Client: The target is PTS transporter subunit EIIB from Pseudostreptobacillus hongkongensis.

Target sequence: MAMFMSDEARALLIYEGIGKKENVDSLENCSTRIRVGVNNLDIINRNLLLEAGAKDIVIVGEDGVQIVMGNKTVPVMEELKKIMK

Starting binder: SEEEERERRRARRVFLKLLRSVKRFVRENAGDVSRRLLREVRRRLRALEAMEENAAYMELIHAIVILYNLRHAVRMALERRARDGGGGEHDDQ

Predicted structure:
């Protein structure tokens, strides 16, 4: 059972790594990426996002972060939305 | 603040769940990894178990990362052993 490496734990690390709700202007996803609009790119913790299971992190402009999560994207995003509420 | 304490408690709940899960995973696979890796993983798990109940939020975040890394190290060791042995040896052959 892989539930101890749960989507909740990954989402918590992503939440911290993107600077919590205070740094997040927008949050959406496709099937393979979580797409975050942020206020301040300087506080993004790339290493923490990689530890959360990101395959890659793509910076878009001055305020966009795409977190490549592959097949974990949707379930992790569901948990991240709960934390963001 | 109230929100900060809520976040700390969430992180602690996640940490404790993950700690229990990784301890079980290591115990179940102890016979399939090197003695050196097992010793190192157990040493780090004992340190995490010793964390204070009032540990700070960022201490808990770092502890969660350590737990992921420990599990990953054990899993990679198991996968390498399976690949190396899988070239010609399986019980069901």
């Amino acid at each position: 059972m892989a539930m101890f490496m749960s989507d909740e734990a990954r989402a918590l690390l992503i939440y911290e790594g993107i600077g919590k709700k205070e740094n997040v202007d927008s949050l959406e996803n496709c099937s393979t990426r979580i797409r975050v609009g942020v206020n301040n790119l300087d506080i993004i913790n790339r290493n923490l996002l990689l530890e959360a299971g990101a395959k890659d992190i793509v910076i878009v402009g001055e305020d966009g972060v795409q977190i490549v999560m592959g097949n974990k994207t949707v379930p992790v995003m569901e948990e991240l939305k709960k934390i963001m509420k | 603040s109230e929100e900060e304490e809520r976040e700390r408690r969430r992180a602690r709940r996640v940490f404790l769940k993950l700690l229990r899960s990784v301890k079980r995973f290591v115990r179940e696979n102890a016979g399939d990894v090197s003695r050196r890796l097992l010793r190192e993983v157990r040493r780090r798990l004992r340190a995490l178990e010793a964390m204070e109940e009032n540990a700070a939020y960022m201490e808990l975040i770092h502890a969660i990362v350590i737990l992921y890394n420990l599990r990953h190290a054990v899993r990679m060791a198991l996968e390498r052993r399976a690949r190396d042995g899988g070239g010609g040896e399986h019980d069901d052959q």

Consultant: All structures and outcomes here are computed predictions, not measurements.

Client: The first mutant changes Arg71 to Ala in the binder's third helix. Is it expected to bind less well than the starting design?

Consultant: No, it is expected to bind better, and it becomes the incumbent. Alanine still touches target Phe4, while binder Tyr68 and Arg75 gain contact with target Met1. Removing a long, charged side chain may let the target's greasy N-terminus settle closer.

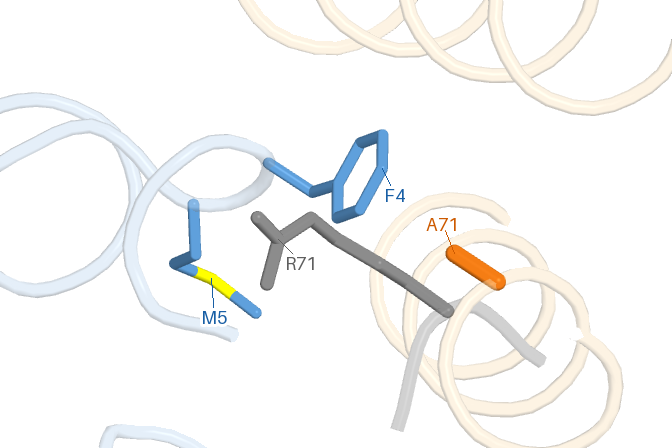
Arg71 to Ala beside target Phe4 and Met5, with the old side chain gray, the new one orange and target residues blue. The close-ups each come from a single predicted structure, whose polar contacts are dashed; the text follows the consensus of the predictions, so the two can differ.

Client: Where does Glu7 to Trp with Ala71 to Met land relative to the incumbent?

Consultant: Far below it, with no reliable binding pose predicted. Glu7, in the binder's first helix, hydrogen-bonds to target Tyr15 and forms a salt bridge with target Lys20. Tryptophan lacks the carboxylate for that pairing, though the methionine beside target Phe4 may also contribute.

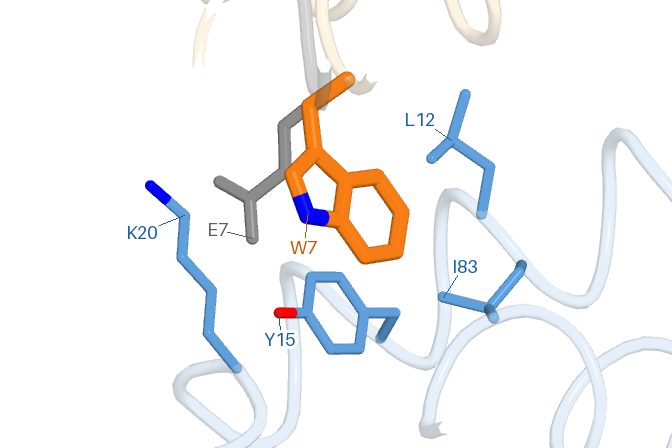
Glu7 to Trp, with target Leu12, Tyr15, Lys20 and Ile83.

Client: Does Glu7 to Arg with Arg10 to Ser weaken the modelled interaction?

Consultant: Yes, the predicted weakening is severe, and the binder finds no convincing placement. Arginine would bring positive charge toward target Lys20, while serine shortens the side chain that rested on target Ile83. Charge repulsion is a plausible cause, but is not isolated.

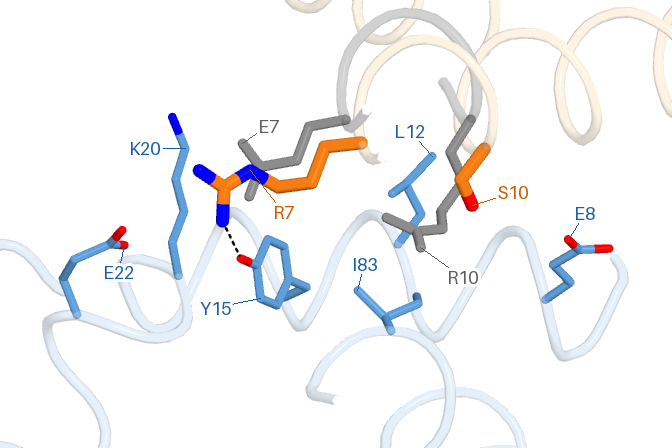
Glu7 to Arg and Arg10 to Ser, with target Tyr15, Lys20 and Ile83.

Client: Is Val65 to Ile with Ala71 to Tyr predicted to be worse at binding?

Consultant: Yes, it is predicted to be much worse. Binder position 65 trades target Leu13 for Leu48 and stays against Glu51, while tyrosine keeps the contact with target Phe4. These modest differences do not explain so large a drop.

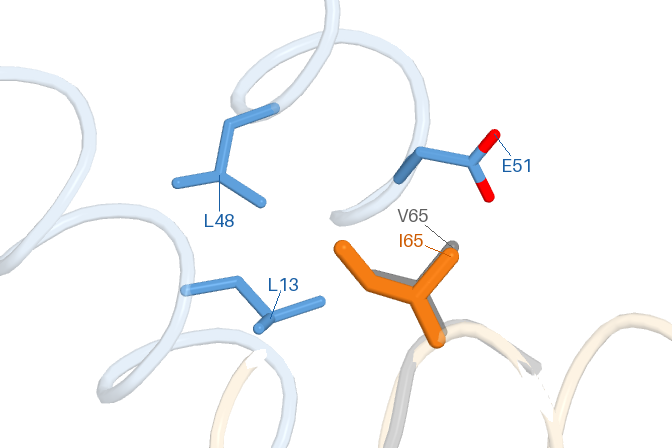
Val65 to Ile, with target Leu13, Leu48 and Glu51.

Client: Could Arg6 to Lys with Val22 to Asn cost the binder some of its predicted grip?

Consultant: Yes, the modelled grip loosens greatly. Position 6 has no consistent partner before or after, and position 22 only grazes target Phe4. Yet the binder shifts, parting its Leu18, Ile61 and Tyr68 from target Phe4, Leu13 and Met1, respectively. Asparagine may suit this helix poorly, but the cause is unclear.

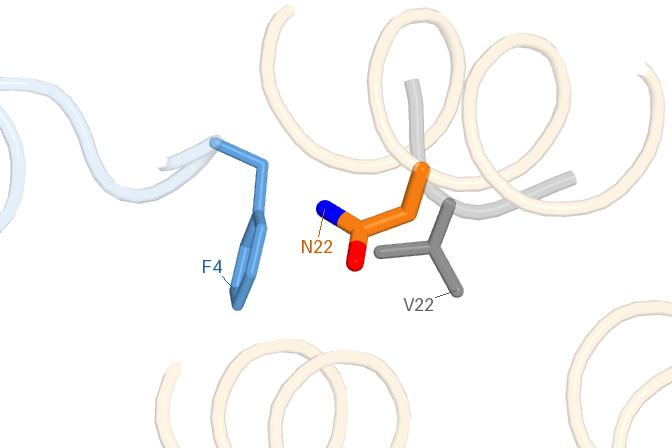
Val22 to Asn, with target Phe4.

Client: Is weaker binding expected from Leu18 to Trp with Arg75 to Asn?

Consultant: No, stronger binding is predicted, making this the incumbent. Where leucine touched only target Phe4, the broad tryptophan ring spans Met3, Phe4 and Met5. Position 75 leaves target Met1 for Ala2, and its new amide hydrogen-bonds to the Met3 backbone. Binder Phe25 moves from target Phe4 to Ala2 and Met3. Together, the replacements appear to cradle the N-terminal loop better.

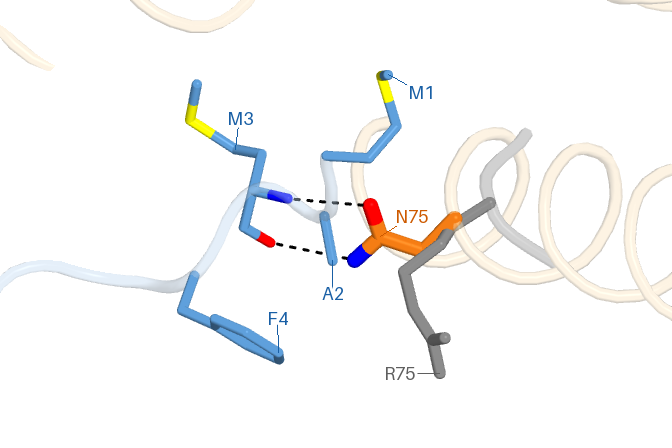
Arg75 to Asn, with target Met1, Ala2, Met3 and Phe4.

Client: Where does Val65 to Arg with Tyr68 to Lys land?

Consultant: Above the incumbent in the predictions, so it takes over. Valine lay against target Leu13 and Glu51; arginine reaches Leu48 and forms a salt bridge with Glu51. Lysine keeps tyrosine's contact with target Met5 and adds Glu51. Long side chains with positive tips plausibly suit this mix of greasy and acidic surface.

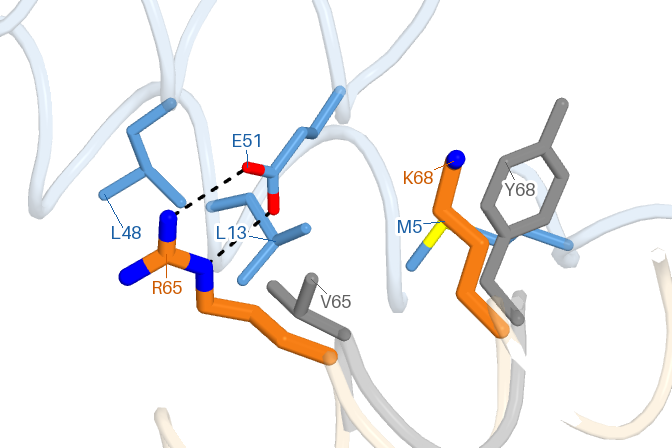
Val65 to Arg and Tyr68 to Lys, with target Met5, Leu13, Leu48 and Glu51.

Client: Does Glu3 to Leu with Tyr57 to Gly weaken the predicted interaction?

Consultant: Yes, drastically in the model, which gives no dependable pose. Leucine cannot keep Glu3's salt bridge with target Lys21. Glycine removes a third-helix side chain that hydrogen-bonds to target Glu16 and lies against Glu16 and Lys20, and it may also destabilize that helix.

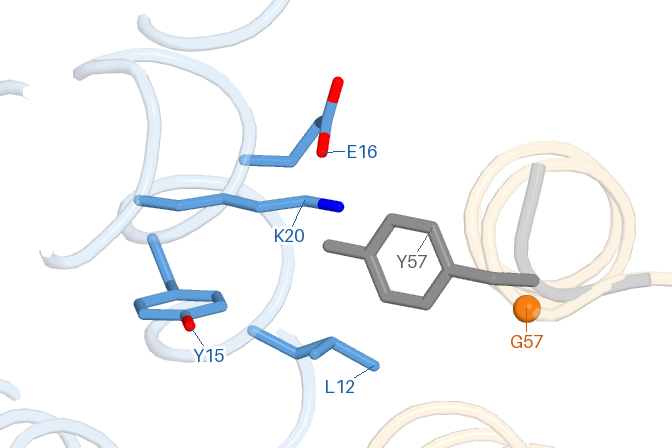
Tyr57 to Gly laid onto the earlier pose, with target Glu16 and Lys20.

Client: Is the mutant with Arg10 to Ile, Val14 to Ile and Lys17 to Arg expected to be worse at binding?

Consultant: No, it is predicted to be better and becomes the incumbent. Ile14 retains valine's contacts with target Glu8, Ala9 and Leu12, Arg17 preserves the salt bridge to Glu8, and Ile10 only brushes Ile83, where arginine rested. Binder Arg6 now hydrogen-bonds to the backbone of target Lys82, Ile83 and Lys85. That hold on the C-terminus may explain the gain, though no single replacement can claim it.

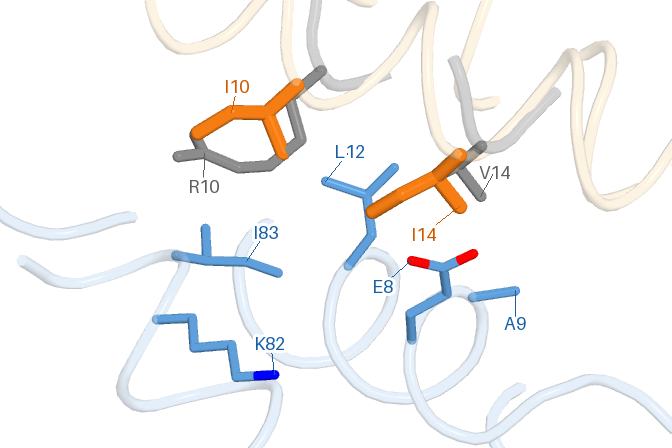
Val14 to Ile and Arg10 to Ile, with target Glu8, Ala9, Leu12 and Ile83.

Client: Could Arg65 to Leu with Ala71 to Leu cost some modelled grip?

Consultant: No, the predicted grip stays about the same, and the incumbent remains. Like arginine in the incumbent, Leu65 touches target Leu13, Leu48 and Glu51. Its lost salt bridge may be offset by binder Lys68 forming one with Glu51, or by Leu71 nestling against target Met3 and Phe4.

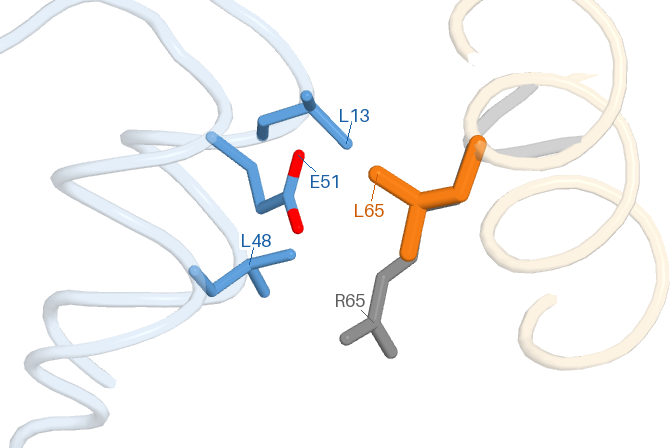
Arg65 to Leu, with target Leu13, Leu48 and Glu51.

Client: Is weaker binding expected from Phe25 to Ile with Tyr57 to Glu?

Consultant: Yes, far weaker binding is predicted, without a credible pose. Isoleucine removes the ring covering target Met1, Ala2 and Met3. Glutamate would put a negative charge beside target Glu16, where tyrosine offered a hydrogen bond. Either could be damaging.

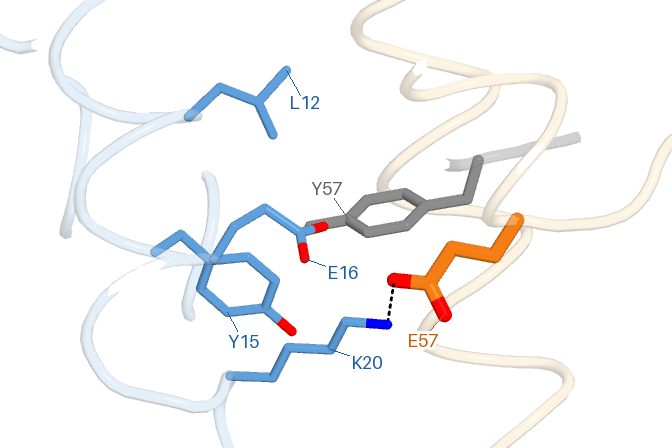
Tyr57 to Glu, with target Leu12, Tyr15, Glu16 and Lys20.

Client: Where does Arg65 to Ser with Asn75 to Tyr land?

Consultant: Below the incumbent, by prediction. Serine hydrogen-bonds to target Glu51 but no longer reaches Leu13 or Leu48. Tyrosine only skims target Met3, giving up asparagine's backbone hydrogen bond and its contact with Ala2. Both sites appear to lose useful fit.

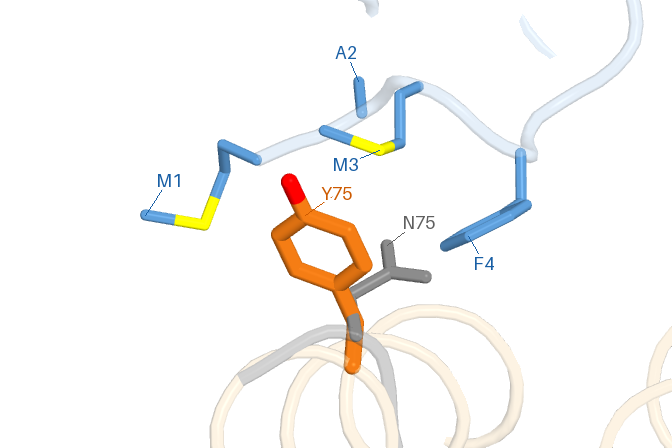
Asn75 to Tyr, with target Met1, Ala2, Met3 and Phe4.

Client: Does Glu3 to Gly with Ile64 to Val weaken the computed interaction?

Consultant: No, the predicted interaction is essentially unaffected, and the incumbent stays. Glycine drops the salt bridge to target Lys21, while valine rests on target Leu13, which isoleucine touched only lightly. That bridge therefore looks dispensable, pointing to Tyr57 to Gly as the likelier problem in the earlier pair.

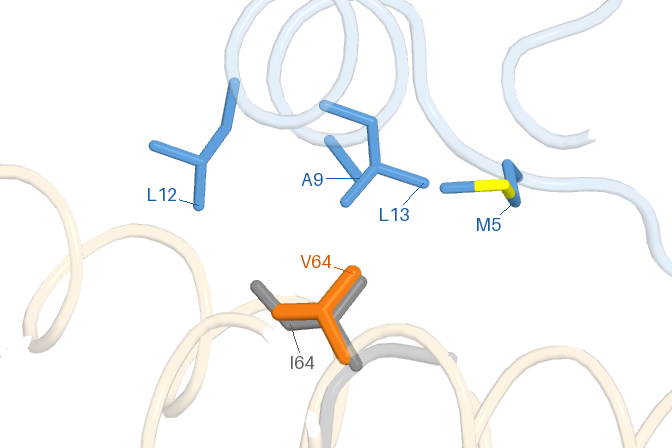
Ile64 to Val, with target Met5, Ala9, Leu12 and Leu13.

Client: Is Arg65 to Phe with Lys68 to Glu predicted to be worse at binding?

Consultant: Yes, it is computed to be worse. Phenylalanine touches target Glu51 but loses the salt bridge, along with Leu13 and Leu48. Glutamate keeps target Met5 but sits near the like-charged Glu51, so repulsion probably adds to the loss.

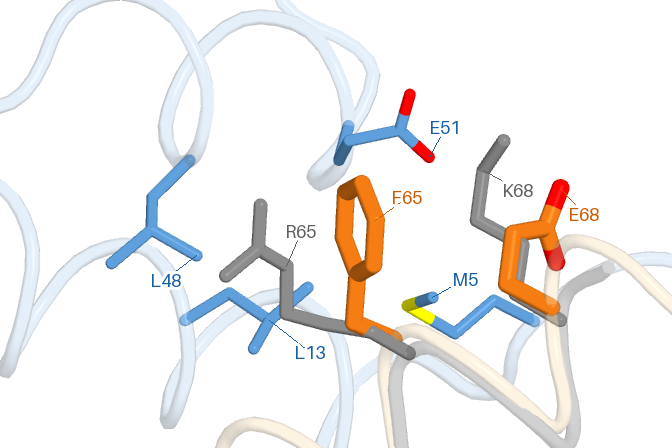
Arg65 to Phe and Lys68 to Glu, with target Met5, Leu13, Leu48 and Glu51.

Client: Could Ile14 to Val, Arg17 to Ile and Tyr57 to Val together cost some modelled grip?

Consultant: Yes, the predicted grip loosens sharply, leaving no trustworthy pose. Valine at 14 served in earlier incumbents, so suspicion falls on the others: Ile17 cannot form a salt bridge with target Glu8, and Val57 cannot supply tyrosine's hydrogen bond to target Glu16.

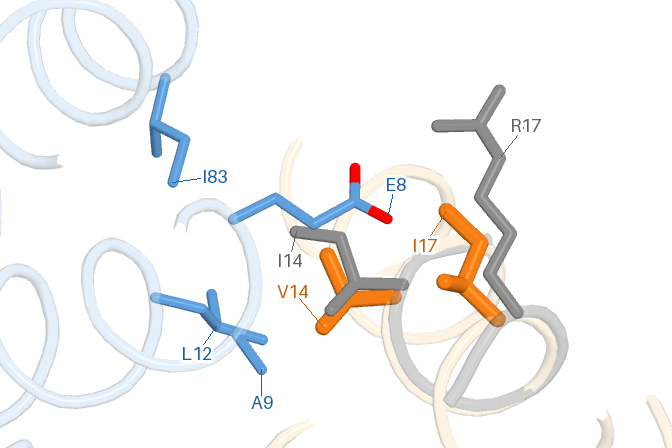
Ile14 to Val and Arg17 to Ile laid onto the earlier pose, with target Glu8, Ala9 and Leu12.

Client: Is weaker binding expected from Arg6 to Asp, Tyr57 to Trp and Arg65 to Tyr?

Consultant: Yes, much weaker binding is predicted. Tryptophan preserves tyrosine's contacts and adds target Leu12 and Tyr15. However, aspartate loses the hydrogen bonds to the target's C-terminal backbone, and Tyr65 touches only target Glu51, leaving its salt bridge to binder Lys68. Binder Trp18 also slips off target Met3. The losses seem to outweigh the additions.

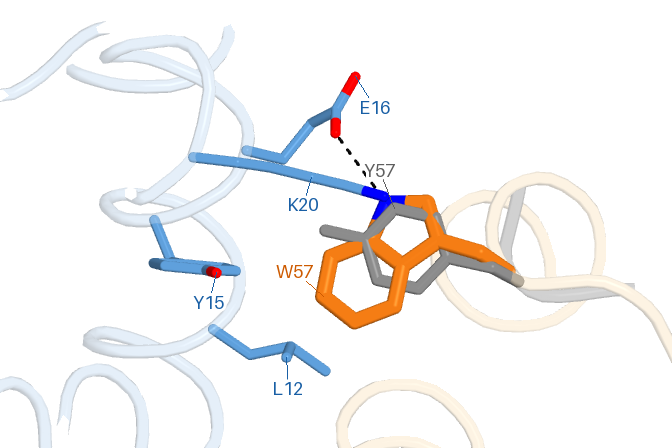
Tyr57 to Trp, with target Leu12, Tyr15, Glu16 and Lys20.

Client: Where does the mutant with Glu7 to Tyr, Lys68 to Leu and Asn75 to Ile land?

Consultant: Far below the incumbent, and its predicted placement is unreliable. It removes the carboxylate serving target Tyr15 and Lys20, the positive charge near Glu51 and the amide bonded to the Met3 backbone. The less polar substitutes presumably cannot compensate, though their individual shares are unknown.

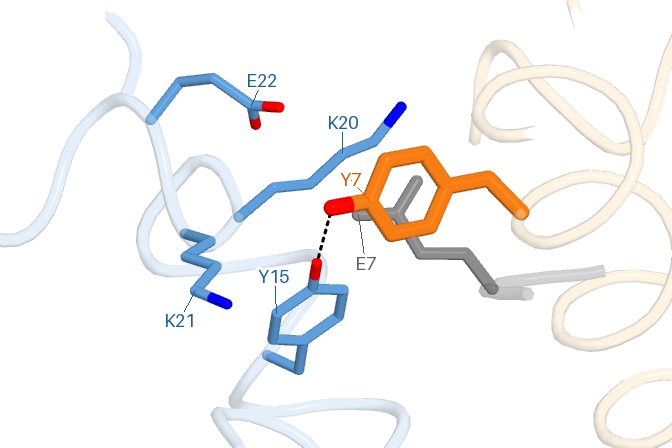
Glu7 to Tyr, with target Tyr15, Lys20, Lys21 and Glu22.

Client: Do Ile14 to Lys, Trp18 to Thr and Phe25 to Lys together weaken the modelled interaction?

Consultant: Yes, a steep weakening is predicted, with no settled pose. Ile14 lies against target Glu8, Ala9 and Leu12, while Trp18 and Phe25 cover the target from Met1 to Met5. Charged or small polar side chains probably match these largely hydrophobic surfaces poorly.

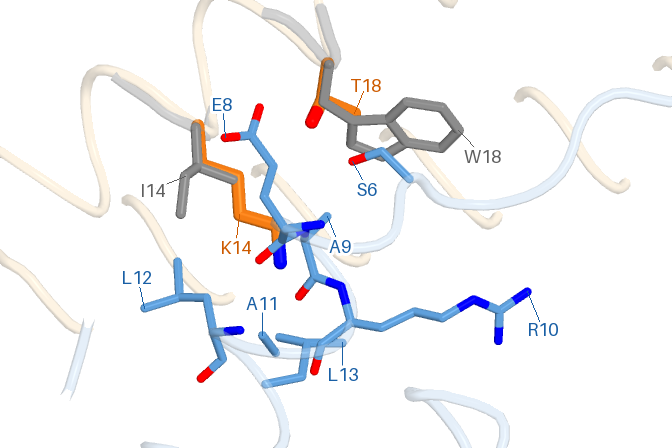
Ile14 to Lys and Trp18 to Thr laid onto the earlier pose, with target Glu8, Ala9 and Leu12.

Client: Which design comes out best overall?

Consultant: The one carrying Arg10 to Ile, Val14 to Ile, Lys17 to Arg, Leu18 to Trp, Val65 to Arg, Tyr68 to Lys, Arg71 to Ala and Arg75 to Asn. It is predicted to bind far better than the start, with a confidently modelled interface.

Its sequence: SEEEERERRIARRIFLRWLRSVKRFVRENAGDVSRRLLREVRRRLRALEAMEENAAYMELIHAIRILKNLAHAVNMALERRARDGGGGEHDDQ

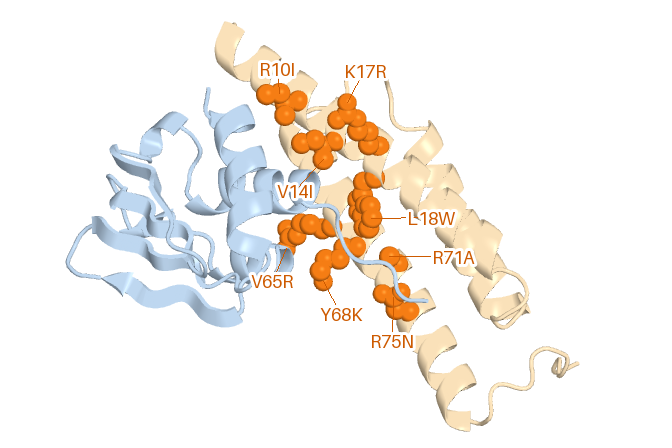
The final complex, with the target pale blue, the binder pale orange and side chains that differ from the start as orange spheres.

Client: What does this target want from a binder?

Consultant: The predictions favor aromatic side chains at binder positions 18 and 25 over the target's N-terminal loop, with Asn75 bonding to its backbone. They favor branched hydrophobic residues at 14 and 61 against the target helix bearing Leu12, and arginine or leucine at 65 to reach target Leu13 and Leu48.

Around that core, they favor matched polar partners: binder Glu7 for target Tyr15 and Lys20, Tyr57 for Glu16, a positive residue at 17 for Glu8, positive charge at 65 or 68 for Glu51, and Arg6 for the C-terminal backbone. Binder positions 3 and 64 look more forgiving, and 71 accommodates alanine or leucine.

They disfavor losing the carboxylate at 7, shrinking Tyr57, placing acids near target Glu16 or Glu51, and making the hydrophobic core polar. Most of these replacements came in combination, so the broad pattern is firmer than any single position's role.